Engineer: The target is the transcriptional regulator MraZ from Limosilactobacillus fermentum.

Target sequence: MFMGEYTHTIDDKGRLIIPAKFRSQLGDDFIITRGLDHCLYGYPLIEWQAVQQRLASLPSTNANARKLVRYFYSAACECQFDKQGRVNLPANLMQHAYLERDCVVIGVASHFEIWDAERWASYQDAAASDFDQLAAGFDGLSF

Starting minibinder: GRPLSKRQELALRFHERTFRKVKAYYERNPGDPKAREVYEKQAAIFKGAKDKREAIRELHAVDEKYPDAIAEFRAKYAAQQ

A model of the two together, with the target as the first chain:
């Protein structure tokens, strides 16, 4: 289970440290691809298979479903850590998520996300002011 | 008012940086109507907001309304450098 928030920087060669607590859950190979809201999603391979099963249920005759699937899968990168626990981020993924240097890696239960640190601060500022209201918008939600 | 928190300072830096890139793109591409629309909304917020916290909230709403356009303008700005 991925939880918490960790600040890291992209080095001059485009490499980013993934937090040690997350690396222990990822195994030798894992997936990074485009995330919603202009971040990156990272998956252990077993969770990637679960995502595939959910997306496979979309009708192949629906043009929007094909556009979504193509956009999501065409950017997916099978990644490995180097000895220092870094991953190379392809330029197209860094561009999608606005990544320049300072990043925040967050846990979102079954996967992790990579955000531009300054943009994440803006997102959190909005969420902090709305948290109770957002929770109230979902019937039957309890913590 | 109160000084901005560290989170609010980072958020403002993001919006200021984004605005500079959108403005620069628009100035080089004045015929792009979406760039004009985004630039004008951002500029009005910086000019008219009563304080920086209000500016951060309003600029965040612009980002949510035009996320793909802003991403495109930032990318095209970077390629032009």
């Amino acid at each position: 289970m991925f939880m918490g928030e960790y600040t890291h920087t992209i080095d001059d060669k485009g490499r980013l440290i993934i937090p040690a607590k997350f690396r222990s859950q990822l195994g030798d190979d894992f997936i990074i691809t485009r995330g919603l809201d202009h971040c990156l999603y990272g998956y252990p391979l077993i969770e990637w298979q679960a995502v595939q099963q959910r997306l496979a249920s979309l009708p192949s005759t629906n043009a929007n479903a094909r556009k979504l699937v193509r956009y999501f899968y065409s950017a997916a990168c099978e990644c490995q850590f180097d000895k220092q626990g870094r991953v190379n981020l392809p330029a197209n993924l860094m561009q999608h998520a606005y990544l320049e240097r300072d990043c925040v890696v967050i846990g979102v239960a079954s996967h992790f996300e990579i955000w531009d640190a300054e943009r994440w601060a803006s997102y959190q500022d909005a969420a902090a002011s709305d948290f109770d209201q957002l929770a109230a918008g979902f019937d039957g939600l309890s913590f | 008012g109160r000084p901005l928190s560290k989170r609010q300072e980072l958020a403002l830096r993001f919006h200021e940086r984004t605005f500079r890139k959108v403005k620069a793109y628009y100035e080089r591409n004045p015929g792009d109507p979406k760039a004009r629309e985004v630039y004008e909304k951002q500029a009005a917020i910086f000019k008219g907001a009563k304080d920086k916290r209000e500016a951060i909230r309003e600029l965040h709403a612009v980002d949510e309304k035009y996320p793909d356009a802003i991403a495109e303008f930032r990318a095209k700005y970077a390629a032009q450098q």

Analyst: Every structure and change in binding here is predicted, not measured.

Engineer: Should the binder mutation Gln8→Asn go into the affinity-maturation round?

Analyst: No; it is predicted to undermine binding. In helix 1, Gln8 only grazes target Asp125. The shorter amide hydrogen-bonds to it, but binder His60 and Asp68 lose their hydrogen bonds to target Ser122 and His38, probably a poor trade.

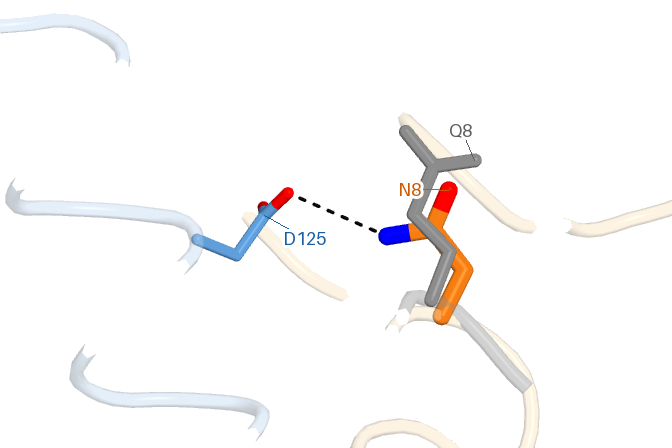
Gln8→Asn beside target Asp125, with the old side chain gray, the new one orange and target residues blue. These views use one predicted model apiece and draw its polar contacts as dashes; some don't hold up in repeat predictions, and the text doesn't count them.

Engineer: Assess whether Leu10→Ala with His15→Tyr damages predicted binding.

Analyst: It does; modelled binding suffers. Tyr15 preserves histidine's contacts with target Ser122, but Ala10 keeps only Glu118 of leucine's target partners, losing Ala121. Binder Ala11 loses Ala121 too. Thinner packing may be responsible, though neither mutation is isolated.

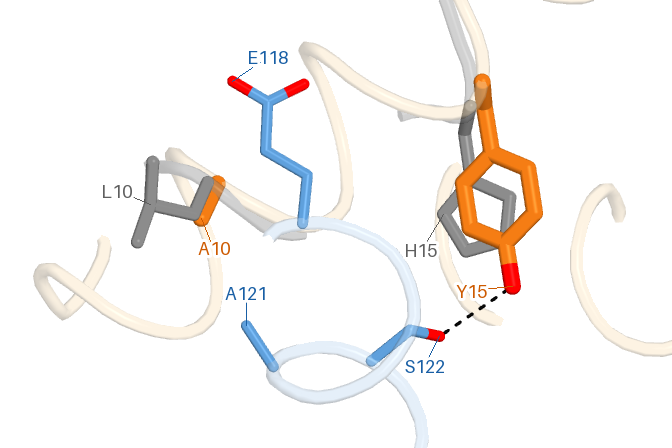
Leu10→Ala and His15→Tyr with target Glu118, Ala121 and Ser122.

Engineer: Assume Phe14→Val is introduced. Is binding predicted to drop?

Analyst: Yes, it's predicted to drop steeply. From helix 1, Phe14 lies against target Tyr98, Glu118 and Arg119; with valine, no reliable bound arrangement emerges. A small branched side chain probably cannot span that patch.

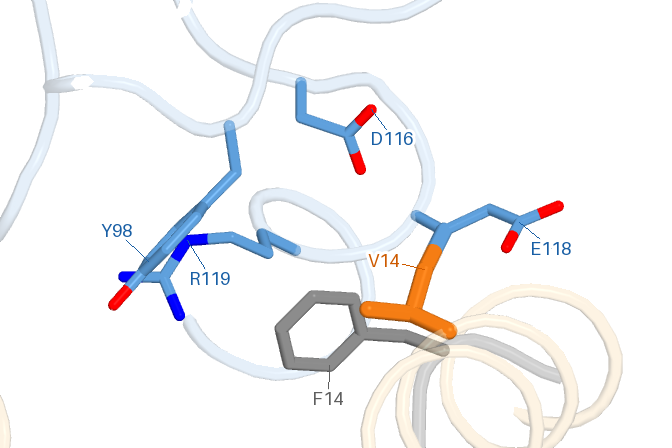
Phe14→Val with target Tyr98, Asp116, Glu118 and Arg119.

Engineer: Judge the Asp63→Phe variant: does computed binding drop?

Analyst: No, it holds about steady, and the parent sequence stays. Asp63, in helix 3, has no consistent partner, whereas phenylalanine rests against target Tyr98 and Arg119. Contacts lost at target Ala121 and Ser122 may cancel that gain.

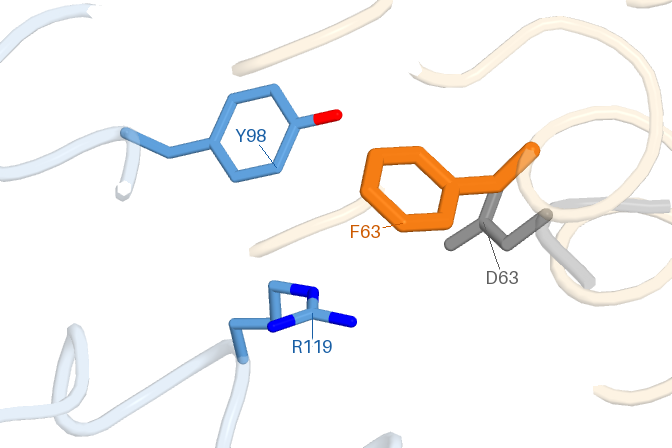
Asp63→Phe with target Tyr98 and Arg119.

Engineer: What consequence does Leu10→Val have?

Analyst: Predicted binding becomes weaker. Both side chains touch target Glu118 and Ala121, so the contacts don't explain it. Leucine's longer reach may fit more snugly, which would also agree with the alanine variant.

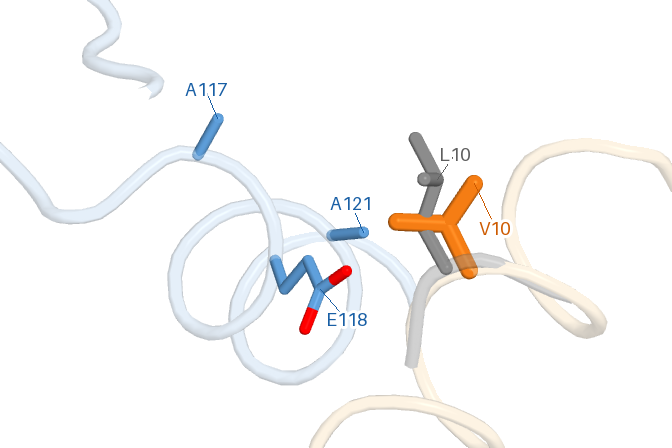
Leu10→Val with target Ala117, Glu118 and Ala121.

Engineer: Should Asp68→Val go into the maturation round?

Analyst: No; it is expected to weaken binding. Asp68, in helix 3, hydrogen-bonds to His38 on a target strand. Valine's side chain cannot do that and hardly reaches the ring, so a polar partner seems preferable.

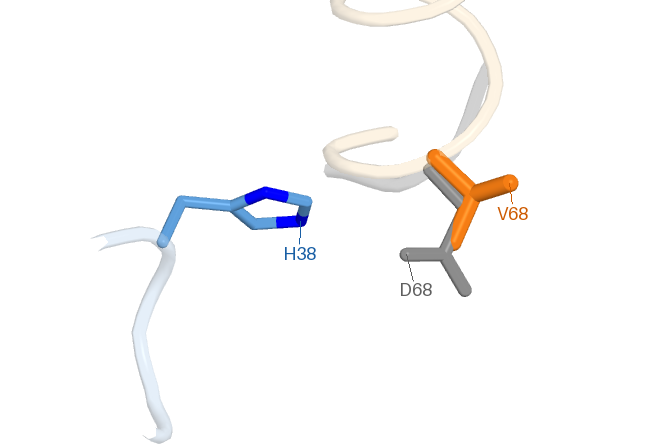
Asp68→Val with target His38.

Engineer: Assess whether Gln8→Phe with Lys52→Pro damages modelled binding.

Analyst: It does, severely, leaving no trustworthy model of the complex. Gln8 only brushes target Asp125, and Lys52 has no lasting target contact. Proline might disrupt helix 3, or phenylalanine might sit badly beside the acid; the two can't be separated.

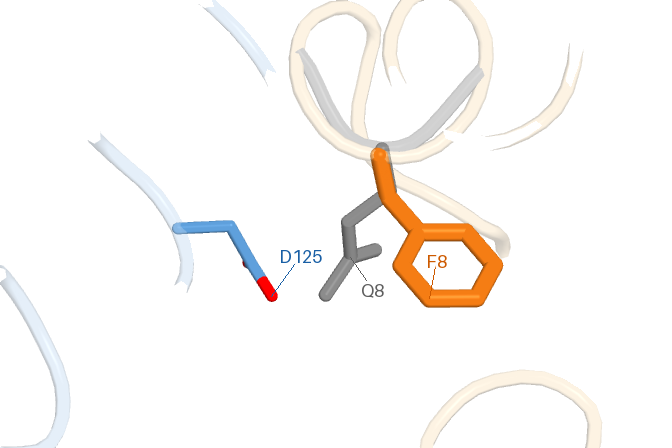
Gln8→Phe with target Asp125.

Engineer: Assume Ala71→Val is introduced. Is binding predicted to drop?

Analyst: No, it's predicted to rise, and this variant becomes the parent sequence. Ala71, in helix 3, touches Tyr98 on a target loop. Valine retains that and also reaches target His38, suggesting its extra methyl groups fill spare room.

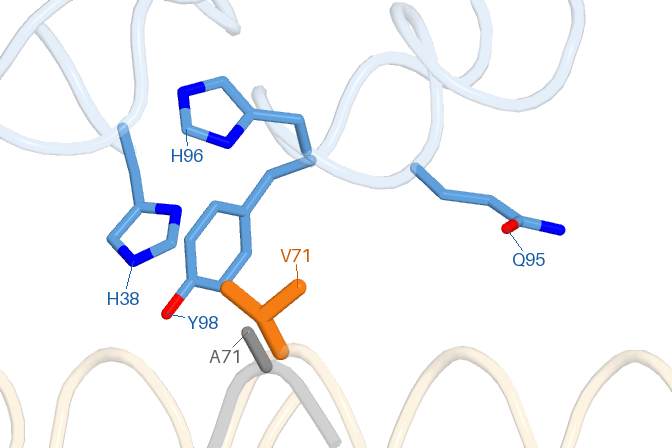
Ala71→Val with target His38, Gln95, His96 and Tyr98.

Engineer: Judge His60→Asn on that parent sequence: does predicted binding drop?

Analyst: Yes, sharply. His60, in helix 3, hydrogen-bonds to target Ser122 and leans on Tyr123 and Ala126. With asparagine, the binder cannot be placed with confidence. The ring's contacts may be important in this particular background.

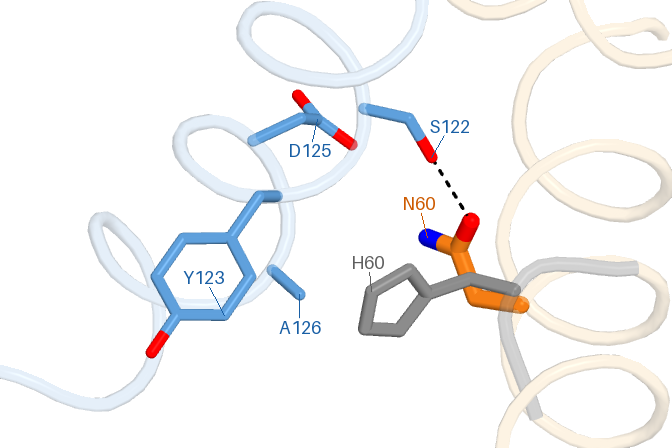
His60→Asn with target Ser122, Tyr123, Asp125 and Ala126.

Engineer: What consequence does Arg7→Tyr with Asp68→Thr have?

Analyst: Computed binding becomes much weaker. Arg7, in helix 1, lies along target Ala121, Gln124 and Asp125. Tyrosine keeps only Ala121, adding a hydrogen bond to target Glu5, while Thr68 gives up the bond to target His38. Either loss could contribute.

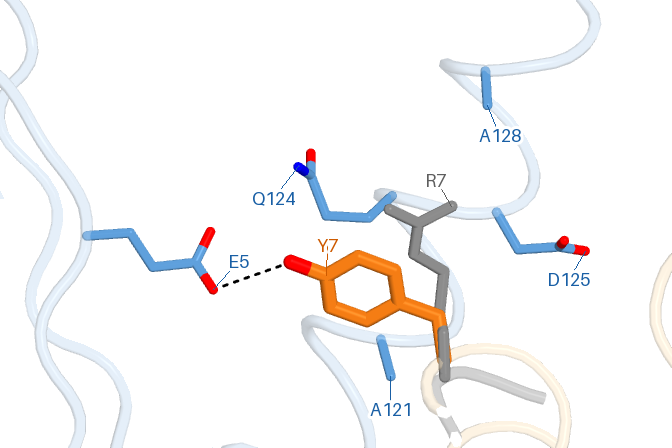
Arg7→Tyr with target Glu5, Ala121, Gln124, Asp125 and Ala128.

Engineer: Should Arg7→Val go into the maturation round?

Analyst: No; it is predicted to undermine binding badly. Valine touches target Ala121 and Asp125 but misses Gln124, and binder His15 loses its packing against target Ser122. In this orientation, arginine's length and positive charge near Asp125 plausibly help.

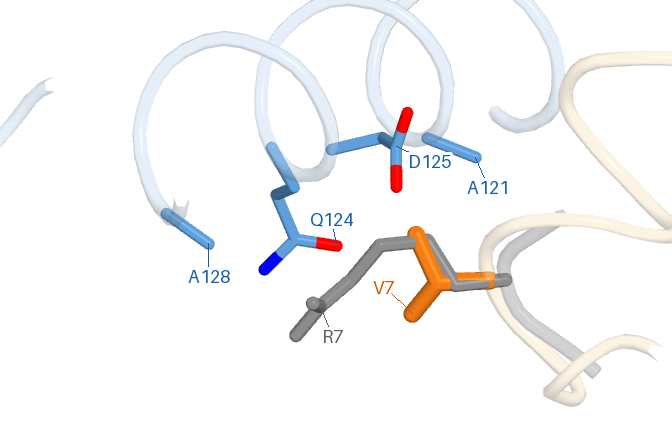
Arg7→Val with target Ala121, Gln124, Asp125 and Ala128.

Engineer: Assess whether Arg7→Leu damages predicted binding.

Analyst: It doesn't; modelled binding is roughly stable, but the binder docks differently. In place of arginine's contacts, Leu7 meets target Arg119 and hydrogen-bonds to it through its own backbone. That says little about leucine in the original orientation, and the parent sequence keeps arginine.

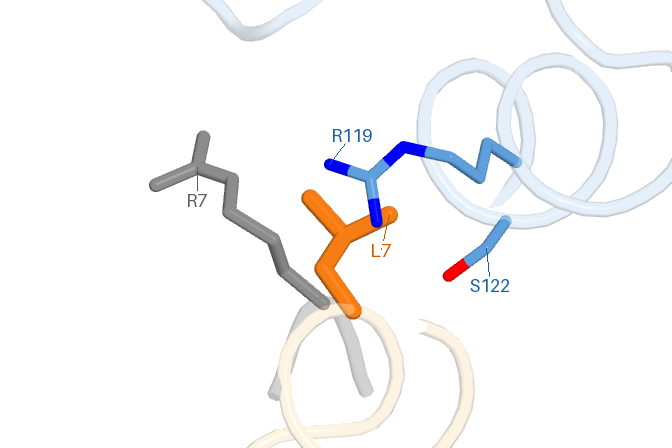
Arg7→Leu with target Arg119 and Ser122, the old binder superimposed on the new pose.

Engineer: Assume Asp63→Phe and Arg74→Tyr are introduced together. Is binding predicted to drop?

Analyst: No, it's predicted to rise, and both join the parent sequence. Phe63 again adds contact with target Tyr98 and Arg119. Further along helix 3, Tyr74 stays against target Tyr98 and replaces arginine's salt bridge to target Glu100 with packing and a hydrogen bond. Binder Arg17, Thr18 and Val71 gain interactions with Tyr98, while some contacts with the target helix disappear. Enclosing Tyr98 may be the benefit, but Phe63 alone is neutral on the earlier parent sequence and Tyr74 is not isolated, so the credit goes to the pair.

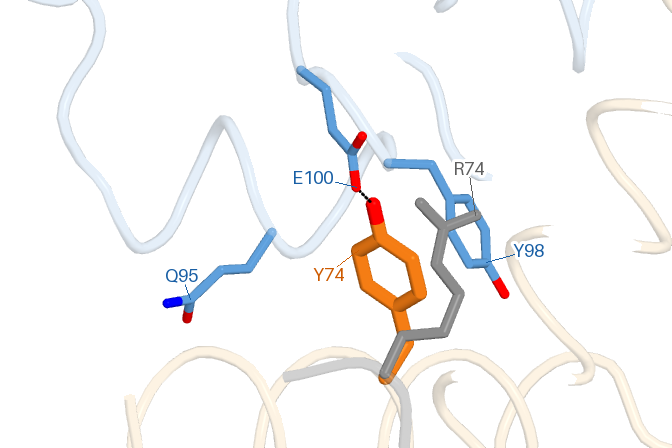
Arg74→Tyr with target Gln95, Tyr98 and Glu100.

Engineer: Judge His60→Asn in this background: does computed binding drop?

Analyst: No, it holds about steady, and His60 stays. Histidine now touches only target Ala126, so there is probably less to lose than before. Asparagine keeps that contact and hydrogen-bonds to target Asp125, though binder His15 loses its bond to target Ser122.

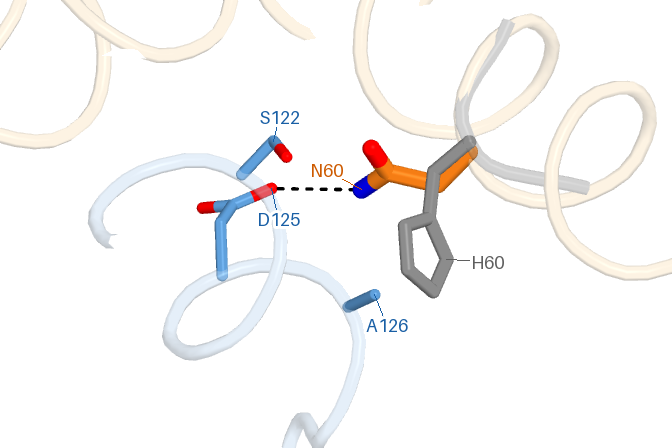
His60→Asn with target Ser122, Asp125 and Ala126.

Engineer: What consequence does Lys21→Arg with Tyr74→Met have?

Analyst: Essentially none; predicted binding is about unchanged, and neither is kept. Arg21, in helix 1, preserves lysine's salt bridge to target Glu100. Met74 loses tyrosine's contacts with Glu100 but still covers target Tyr98, suggesting this position need not be aromatic.

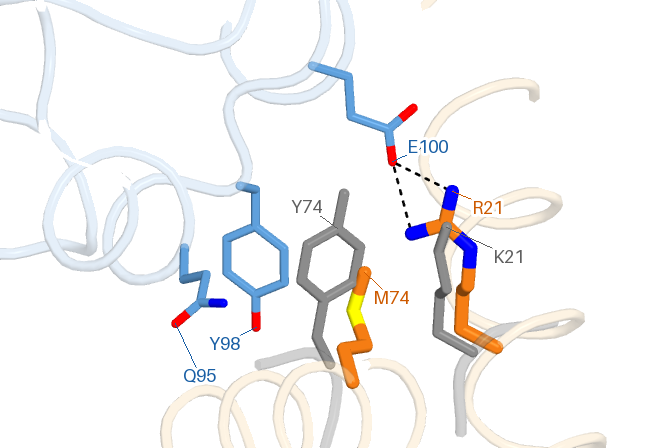
Tyr74→Met and Lys21→Arg with target Gln95, Tyr98 and Glu100.

Engineer: Should Pro67→Gly go into the maturation round?

Analyst: Yes; it is predicted to boost binding and enters the parent sequence. Pro67, in helix 3, only skims target His38 and Tyr98, whereas glycine's backbone hydrogen-bonds to Tyr98. Removing the ring may let the helix settle there. The gain comes despite binder Val71 and Ala75 parting from target His38 and Gln95, and Tyr74 losing its hydrogen bond to target Glu100.

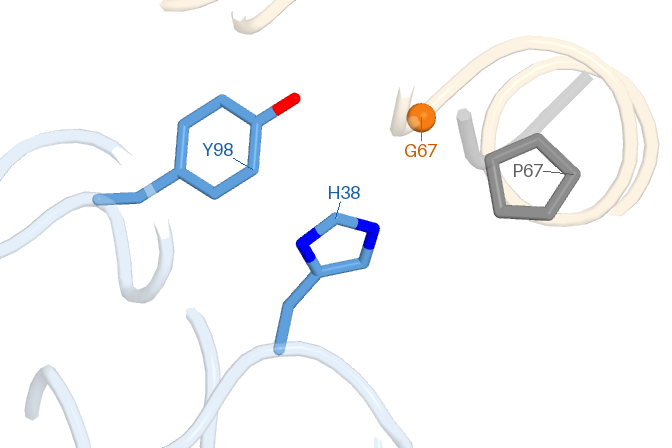
Pro67→Gly with target His38 and Tyr98.

Engineer: Assess whether Arg7→Trp damages modelled binding.

Analyst: It does; predicted binding suffers greatly. Tryptophan keeps target Ala121 and Gln124 and adds Trp120, but loses Asp125, while binder Thr18 leaves target Tyr98. A rigid, neutral ring seems a poor substitute for a flexible cation beside that acid.

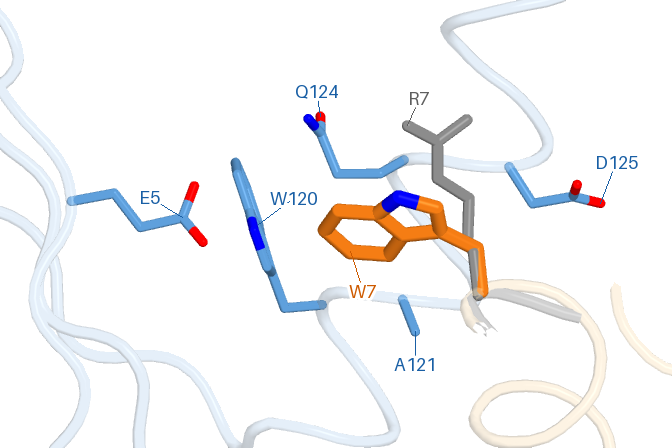
Arg7→Trp with target Glu5, Trp120, Ala121, Gln124 and Asp125.

Engineer: Which design comes out best?

Analyst: The one carrying Asp63→Phe, Pro67→Gly, Ala71→Val and Arg74→Tyr. It is predicted to bind far better than the start, with a confidently modelled interface.

Final sequence: GRPLSKRQELALRFHERTFRKVKAYYERNPGDPKAREVYEKQAAIFKGAKDKREAIRELHAVFEKYGDAIVEFYAKYAAQQ

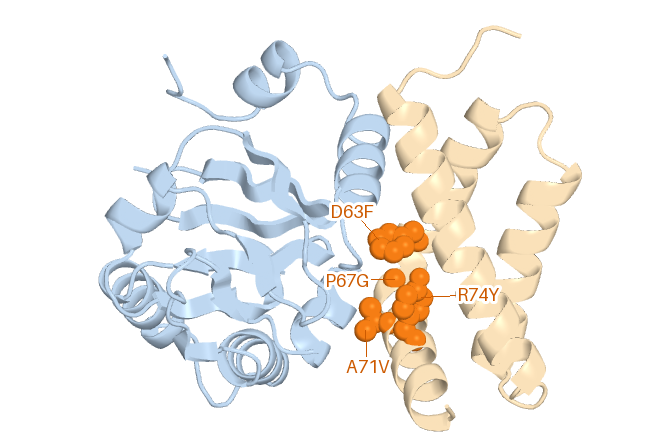
The final complex, target pale blue and binder pale orange, with side chains that differ from the start as orange spheres.

Engineer: What does this target want from a binder?

Analyst: The predictions favor surrounding target Tyr98 with aromatic and aliphatic side chains: binder Phe14, Phe63, Ile70, Val71 and Tyr74, with Gly67 offering its backbone. Along the target helix, they favor binder Leu10 for nonpolar reach and Arg7 for length and charge.

Polar contacts complete the modelled interface. Binder Asp68 and His15 hydrogen-bond to target His38 and Ser122, and binder Arg17, though never varied, pairs with target Glu100, Asp116 and Glu118.

The predictions argue against shrinking binder Phe14 or Leu10, putting valine or an aromatic at position 7, shortening Gln8, or giving up Asp68's hydrogen bond. Whether His60 can be replaced appears to depend on the rest of the interface.